# Side-chain substitutions in a minibinder against a head-tail adaptor protein

The site on this Staphylococcaceae head-tail adaptor protein mixes nonpolar side chains with charged groups and exposed backbone. A binder has to cover the nonpolar surface while finding partners for the polar groups it takes away from water. All structures and binding outcomes here are computed, and none has been measured experimentally.

Target sequence: MMTMTHLINKMNQVIEFQEKKRINDKGIVKESYETVFKAYAHIDTVWAKDYQTAVSSGTQNRVKFTIRFVPVEITNKMHIQFKGQTYEIKEVFPDYTNHEVISIMAEQVGL

Starting minibinder, 82 residues: NNEEFKGGLTAQELKDWLATLSEQPLDDEFLDIAASQLLYIKRKHGISSAEVRKLVNEVADDADPEASKFYRELLAVVEANQ

Here is the predicted structure of the unmutated complex.
């Protein structure tokens, strides 16, 4: 049985959460994604084990990130940066009962 | 552009402070992550720099970075300031 301590010990990869920022620079509005905080994450590689099915269904780029609960809203308007790759957040599942973890379903966007 | 950090708590100041609160040496990567989360929480919930410093001091003896108790206490501070 996995305890919270064991789950936290498996959160050994660093990911970055990004928000879209609008910057007015000399009257020109620019939009970019900027990192707003970082977290240790467990990355579920089960999707890689289903590679053949994922390719045929178009879900081969989906990843589950699990982080320790933080008291902030994480939304599907944010991106995740991980090892030079950008992921769009699709669904967020916070543990509102015990405040232990947040599970995030994300999809890698093109390189 | 770091204007939201002028006159207040900076990421480096928070990292330095967090490093002094643990008897065990803390990894710089962990300090970066902890500071980034505390500053984002501060911004989103309107917590003052003094309140952040108080929270860090209140949990200093429990410097286990993997302990979920730290984050539950952060949530309680956020809720108390709403």
């Amino acid at each position: 049985m996995m305890t919270m301590t064991h789950l936290i010990n498996k959160m050994n990869q660093v990911i970055e959460f990004q928000e879209k920022k609008r910057i007015n620079d000399k009257g020109i509005v620019k939009e970019s994604y900027e990192t707003v905080f970082k977290a240790y994450a467990h990355i579920d590689t089960v999707w890689a084990k289903d590679y053949q099915t994922a390719v045929s269904s178009g879900t081969q780029n989906r990843v589950k990130f699990t982080i320790r609960f933080v008291p902030v809203e994480i939304t599907n308007k944010m991106h995740i940066q991980f090892k030079g790759q950008t992921y769009e957040i699709k669904e967020v599942f916070p543990d509102y009962t015990n405040h232990e973890v947040i599970s995030i379903m994300a999809e890698q966007v093109g390189l | 552009n770091n204007e939201e950090f002028k006159g207040g708590l900076t990421a480096q100041e928070l990292k330095d402070w967090l490093a002094t609160l643990s008897e065990q040496p803390l990894d710089d990567e962990f300090l970066d992550i902890a500071a980034s989360q505390l500053l984002y929480i501060k911004r989103k919930h309107g917590i003052s720099s003094a309140e952040v410093r108080k929270l860090v001091n209140e949990v200093a003896d429990d410097a286990d970075p993997e302990a979920s108790k730290f984050y539950r206490e952060l949530l309680a501070v956020v809720e108390a300031n709403q």

In the starting model, binder helix 2 lies against target strand residues Val14, Glu19, Val36, Phe37, Lys38 and Tyr40. Helices 2 and 4 both reach the target loop around Pro71. Each candidate makes one substitution in the baseline, the best design up to that point.

## E23D

The E23D variant shows essentially unchanged predicted binding. Neither Glu23 in binder helix 1 nor the shorter Asp holds a lasting contact with the target. The pose shifts: binder Glu29 gains a hydrogen bond and packing with target Tyr40, while binder Leu75 leaves target Pro71 and His99. These changes may offset each other, and the starting design remains the baseline.

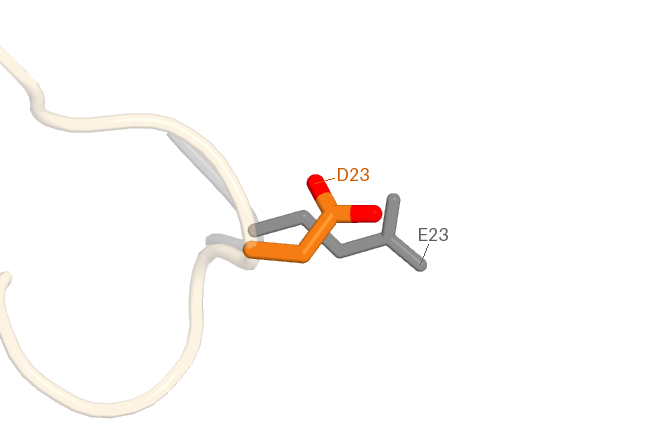
E23D, with no target residue near enough to draw; close-ups show the old side chain in gray, the new in orange and target residues in blue. Dashes in these pictures mark polar contacts in a single prediction; the text follows the consensus of the predictions, so the two can differ.

## I33K

For I33K, the model expects binding to fall sharply. Ile33 in binder helix 2 rests against target Val14, Lys38 and Tyr40, whereas the Lys variant cannot be placed with confidence. A positive charge is probably costly on this largely nonpolar patch, especially beside the target's own lysine. Ile33 is kept.

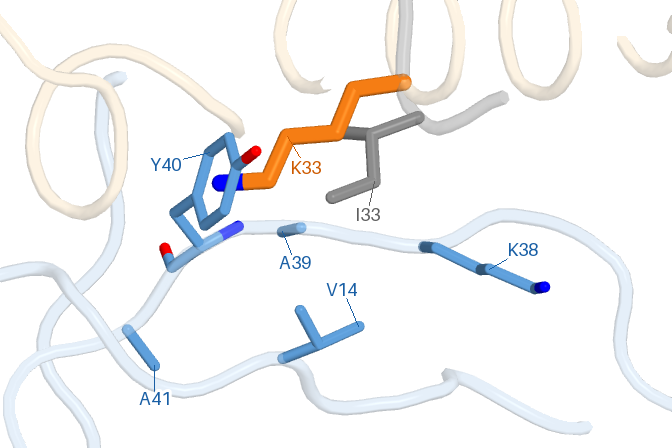
I33K, overlaid on the earlier pose, with target Val14, Lys38, Ala39, Tyr40 and Ala41.

## Q37Y

Set against the baseline, the Q37Y variant is predicted to bind far more weakly. Gln37 in binder helix 2 lies against target Phe37 and hydrogen-bonds to the backbone of target Lys38. With Tyr, no reliable pose emerges. The bulky ring plausibly crowds the site and cannot reproduce that bond, so Gln37 stays.

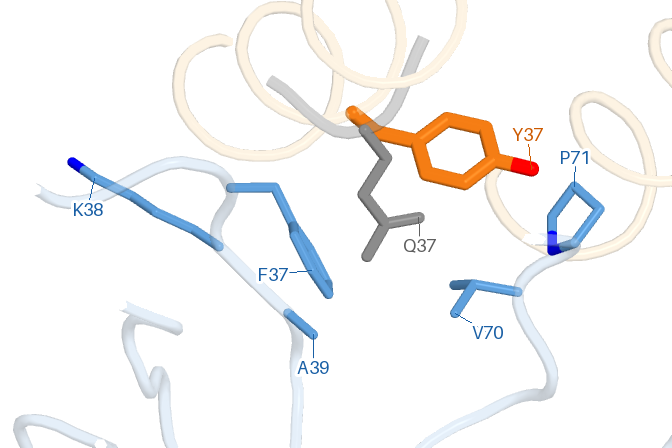
Q37Y with target Phe37, Lys38, Ala39, Val70 and Pro71.

## R72E

R72E reverses a charge without appreciably moving predicted binding. Arg72 in binder helix 4 only grazes target Asn98, His99 and Glu100, and Glu makes no persistent contact. The position appears too peripheral for its charge to matter, and the baseline stands.

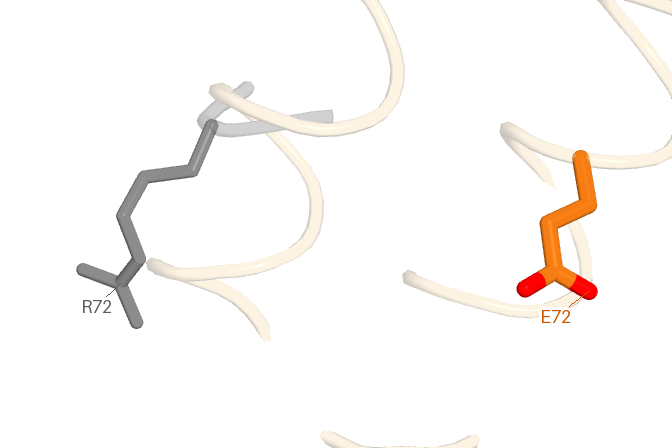
R72E, with the old binder overlaid on the new pose and no target residue near enough to draw.

## S68V

Within the binder, the S68V change leaves predicted affinity about the same. Ser68 in helix 4 brushes target Ile8, but Val settles against nothing on the target. The added nonpolar bulk seems to find no surface to cover, and it is not carried forward.

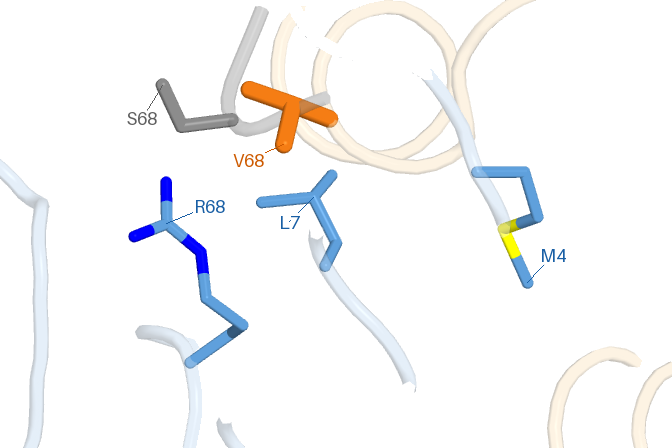
S68V with target Met4, Leu7 and Arg68.

## Y40S

The Y40S variant shows much poorer predicted binding. Binder Tyr40 in helix 2 hydrogen-bonds to target Glu19 and fits against Glu19, Val36, Phe37 and Val72. With Ser, the model finds no dependable placement. Ser has a hydroxyl but is probably too short to reach the carboxylate or fill the space of the ring. Tyr is retained.

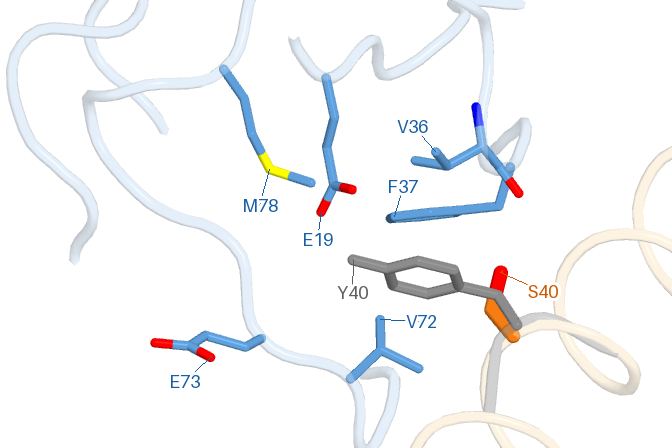
Y40S with target Glu19, Val36, Phe37, Val72, Glu73 and Met78.

## L75V

For L75V, the model expects binding to rise. Leu75 in binder helix 4 contacts target Pro71 and His99, and Val keeps both while adding Phe69. Elsewhere, binder Glu29 gains a hydrogen bond and packing with target Tyr40, and binder Gln37 loses its packing against target Phe37. The shorter, branched side chain may let helix 4 sit more closely against the loop. This candidate becomes the baseline.

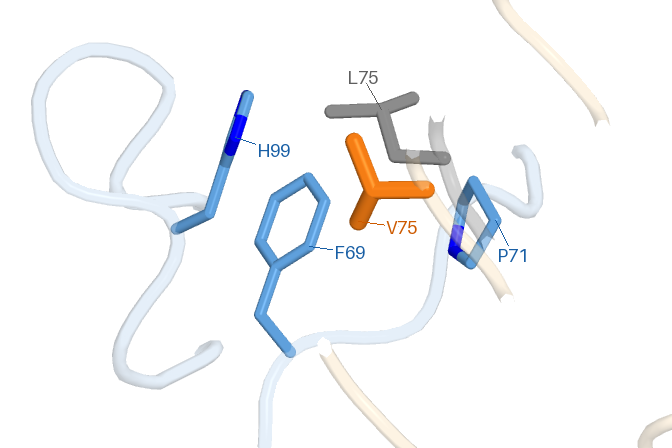
L75V with target Phe69, Pro71 and His99.

## F30G

Compared with the new baseline, the F30G variant is far inferior in predicted binding. Phe30 in binder helix 2 leans on target Tyr40 and hydrogen-bonds to it through the backbone, while Gly scarcely reaches it. Binder Glu66 also loses its backbone hydrogen bond to target Arg68, and binder Leu74 leaves target Pro71. Gly removes an aromatic surface and tends to destabilize helices, either of which could contribute. Phe30 stays.

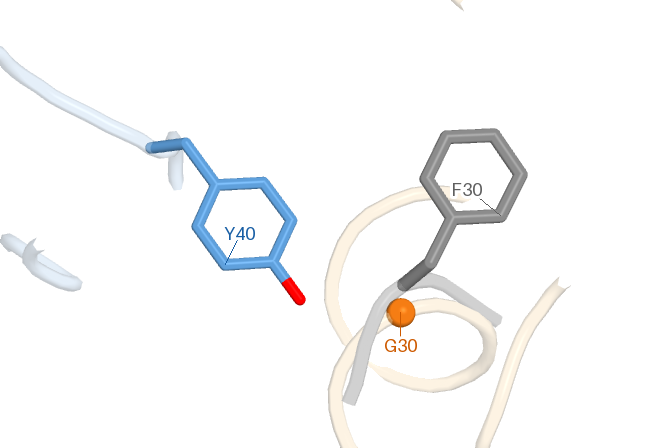
F30G with target Tyr40.

## Y40F

Y40F, which removes only a hydroxyl, impairs predicted binding. Phe keeps the ring contacts with target Glu19, Val36, Phe37 and Val72 but cannot hydrogen-bond to Glu19. Binder Phe30 also loses its packing against target Tyr40. The penalty is milder than with Ser, suggesting that both ring and hydroxyl contribute. The baseline keeps Tyr.

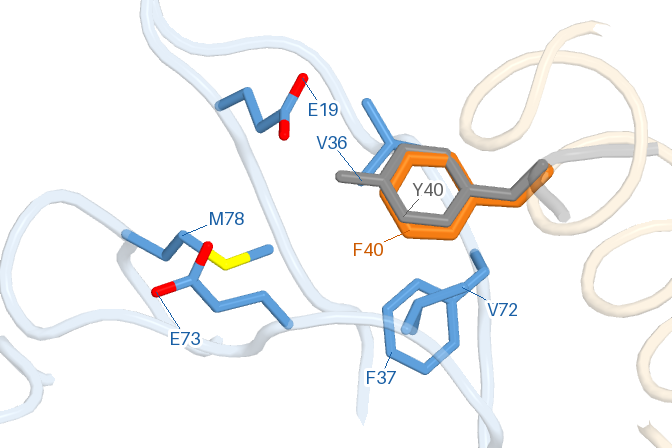
Y40F with target Glu19, Val36, Phe37, Val72, Glu73 and Met78.

## Y71F

The Y71F change decreases the binder's predicted affinity. Tyr71 in helix 4 lies against target Arg68 and Val70, whereas Phe has no lasting contact. Binder Gln37 regains target Phe37, but hydrogen bonds are lost from binder Glu29 to target Tyr40, from binder His45 to the target Pro71 backbone, and from the binder Glu66 backbone to target Arg68. The Tyr hydroxyl has no evident bonding partner on the target, so the contacts do not explain why it matters. Tyr71 is kept.

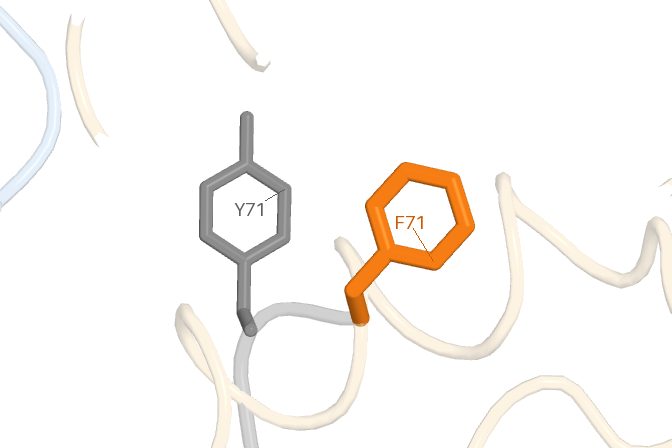
Y71F, with the old binder overlaid on the new pose and no target residue near enough to draw.

## H45F

The H45F variant shows much better predicted binding. His45 in binder helix 2 hydrogen-bonds to the backbone of target Pro71. Phe gives up that bond and only skims target Pro71 and Val72, so its own contacts do not account for the gain.

The pose shifts, however, and helix 1 engages. Binder Trp17 hydrogen-bonds to the backbone of target Phe69 and rests on Pro71, and binder Glu23 forms a salt bridge with target Arg68. In exchange, binder Glu29 leaves target Val14, and the backbone hydrogen bonds from binder Phe30 to target Tyr40 and from binder Glu66 to target Arg68 disappear. Releasing the His bond may allow a more favorable seating. The baseline now carries L75V and H45F.

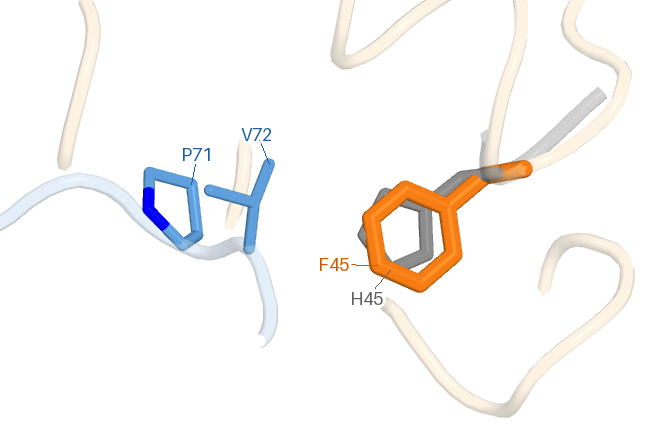
H45F with target Pro71 and Val72.

## Q24M

For Q24M, the model expects binding to hold. Gln24, in a binder loop, contacts target Ile8. Met keeps that contact and extends to target Tyr40, while binder Leu9 picks up target Pro71. The extra nonpolar contact brings no clear benefit, and Gln24 remains.

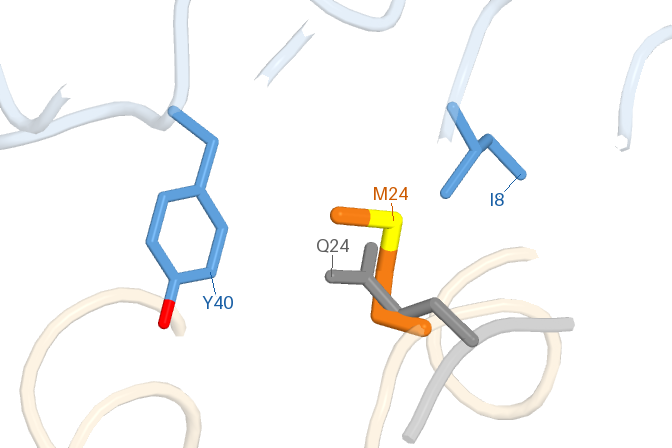
Q24M with target Ile8 and Tyr40.

## E23D with helix 1 engaged

Set against the current baseline, the E23D variant is indistinguishable in predicted binding. Binder Glu23 now pairs with target Arg68, and Asp preserves the salt bridge, while binder Gln24 gains a hydrogen bond to the same arginine. Either carboxylate length appears to serve, and Glu is kept.

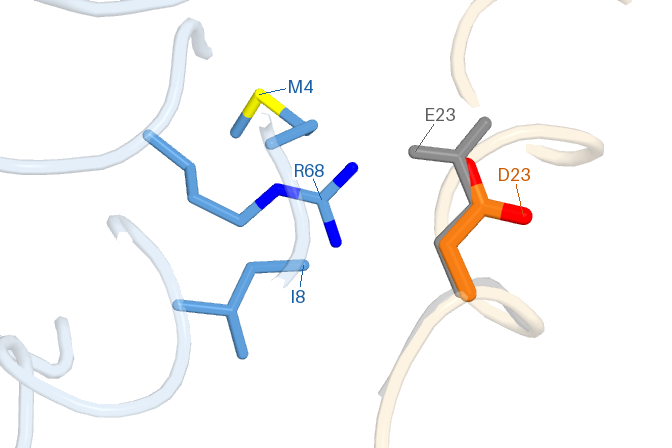
E23D with target Met4, Ile8 and Arg68.

## E29D

E29D shortens another acidic side chain and has little effect on predicted binding. Glu29 in binder helix 2 hydrogen-bonds to target Tyr40 and lies against it, whereas Asp makes only glancing contact. That interaction seems to contribute little, perhaps because water competes for it. The baseline is unchanged.

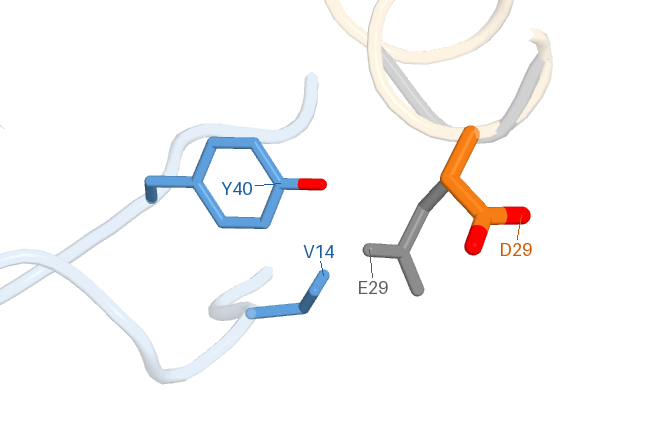
E29D with target Val14 and Tyr40.

## A11P

The A11P change does not appreciably alter the binder's predicted affinity. Neither Ala11 nor Pro maintains contact with the target. Pro often disrupts helices but appears to be tolerated at this point in helix 1. It is not adopted.

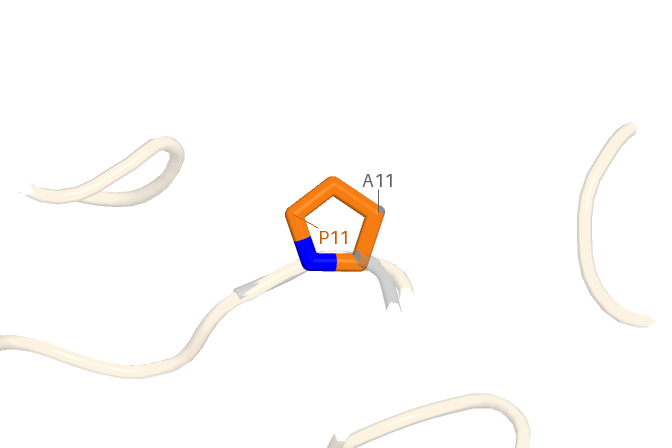
A11P, with no target residue near enough to draw.

## Q24L

The Q24L variant shows about the same predicted binding. Like Met, Leu retains the contact that binder Gln24 makes with target Ile8 and adds target Tyr40. Both results suggest that covering more nonpolar surface from this loop gains little, and Gln24 again stays.

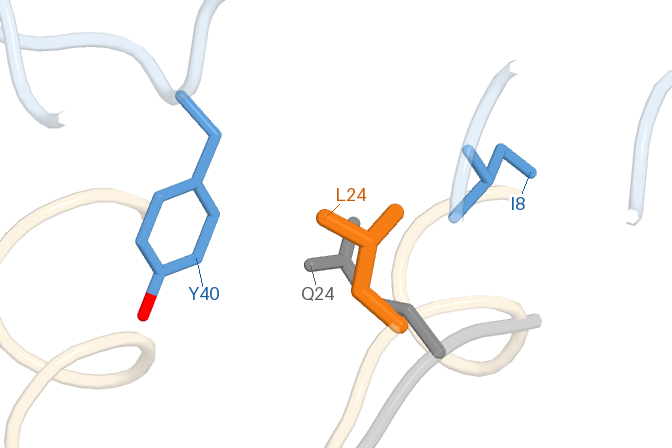
Q24L with target Ile8 and Tyr40.

## D32G

For D32G, the model expects binding to stay level. Asp32 in binder helix 2 forms a salt bridge with target Lys38, and Gly has no sustained contact. Surface ion pairs often yield little once the cost of shedding water is paid, which may apply here. The baseline keeps Asp32.

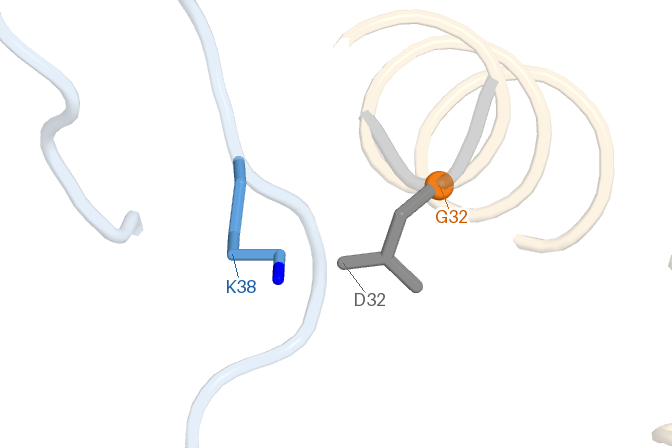
D32G with target Lys38.

## W17H

Against the baseline, the W17H variant is inferior in predicted binding. Trp17 in binder helix 1 bonds to the target Phe69 backbone and covers Pro71, and His does neither. The pose shifts, separating binder Glu23 from target Arg68 and binder Ile41 from target Val70. Binder Glu29 regains target Val14, the binder Phe30 backbone bonds to target Tyr40 again, and binder Glu66 meets target Ile8. This partial return of earlier contacts suggests that the larger indole helps hold the newer pose. Trp17 is retained.

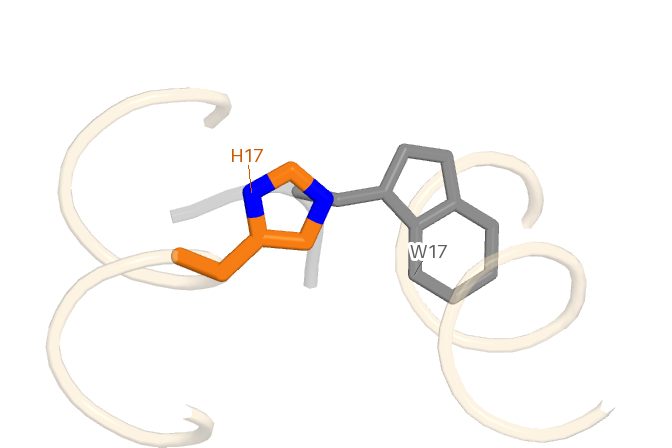
W17H, with the old binder overlaid on the new pose and no target residue near enough to draw.

## The resulting design

The best design carries L75V and H45F. It is predicted to bind far better than the start, and its interface is modelled with confidence.

Final sequence: NNEEFKGGLTAQELKDWLATLSEQPLDDEFLDIAASQLLYIKRKFGISSAEVRKLVNEVADDADPEASKFYRELVAVVEANQ

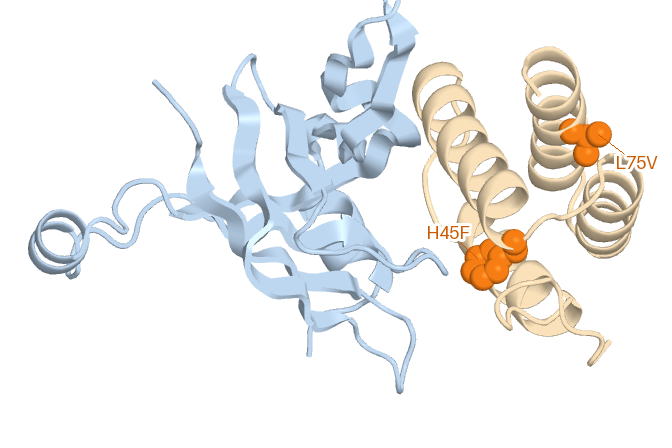
The final complex, with the target in pale blue, the binder in pale orange and the side chains that differ from the start as orange spheres.

## What the predictions favor at this site

Binder helix 2 carries most of the interface. The predictions favor an aromatic ring at position 30 against target Tyr40, a nonpolar side chain at 33 over target Val14, Lys38 and Tyr40, and Gln at 37 to bond with the target Lys38 backbone. Position 40 is best served by Tyr, with its ring against target Val36, Phe37 and Val72 and its hydroxyl on Glu19. Binder Ser36, Ile41 and Lys44 also contact the target but are not varied here.

Around the target's Phe69–Val72 loop, the predictions favor Trp at binder position 17, offering both a broad nonpolar face and a hydrogen-bond donor. They also favor Phe over His at 45 and Val over Leu at 75. Neither is a main contact in the final model, so their benefit may lie in how the binder sits. Tyr is preferred to Phe at 71, although only the earlier pose was examined.

The changes to avoid are Lys at 33, a bulky ring at 37, Gly at 30, a smaller ring at 17, and loss of the ring or hydroxyl at 40. The substitutions tried at binder positions 11, 23, 24, 29, 32, 68 and 72 barely move predicted binding, even where they add packing or remove a salt bridge.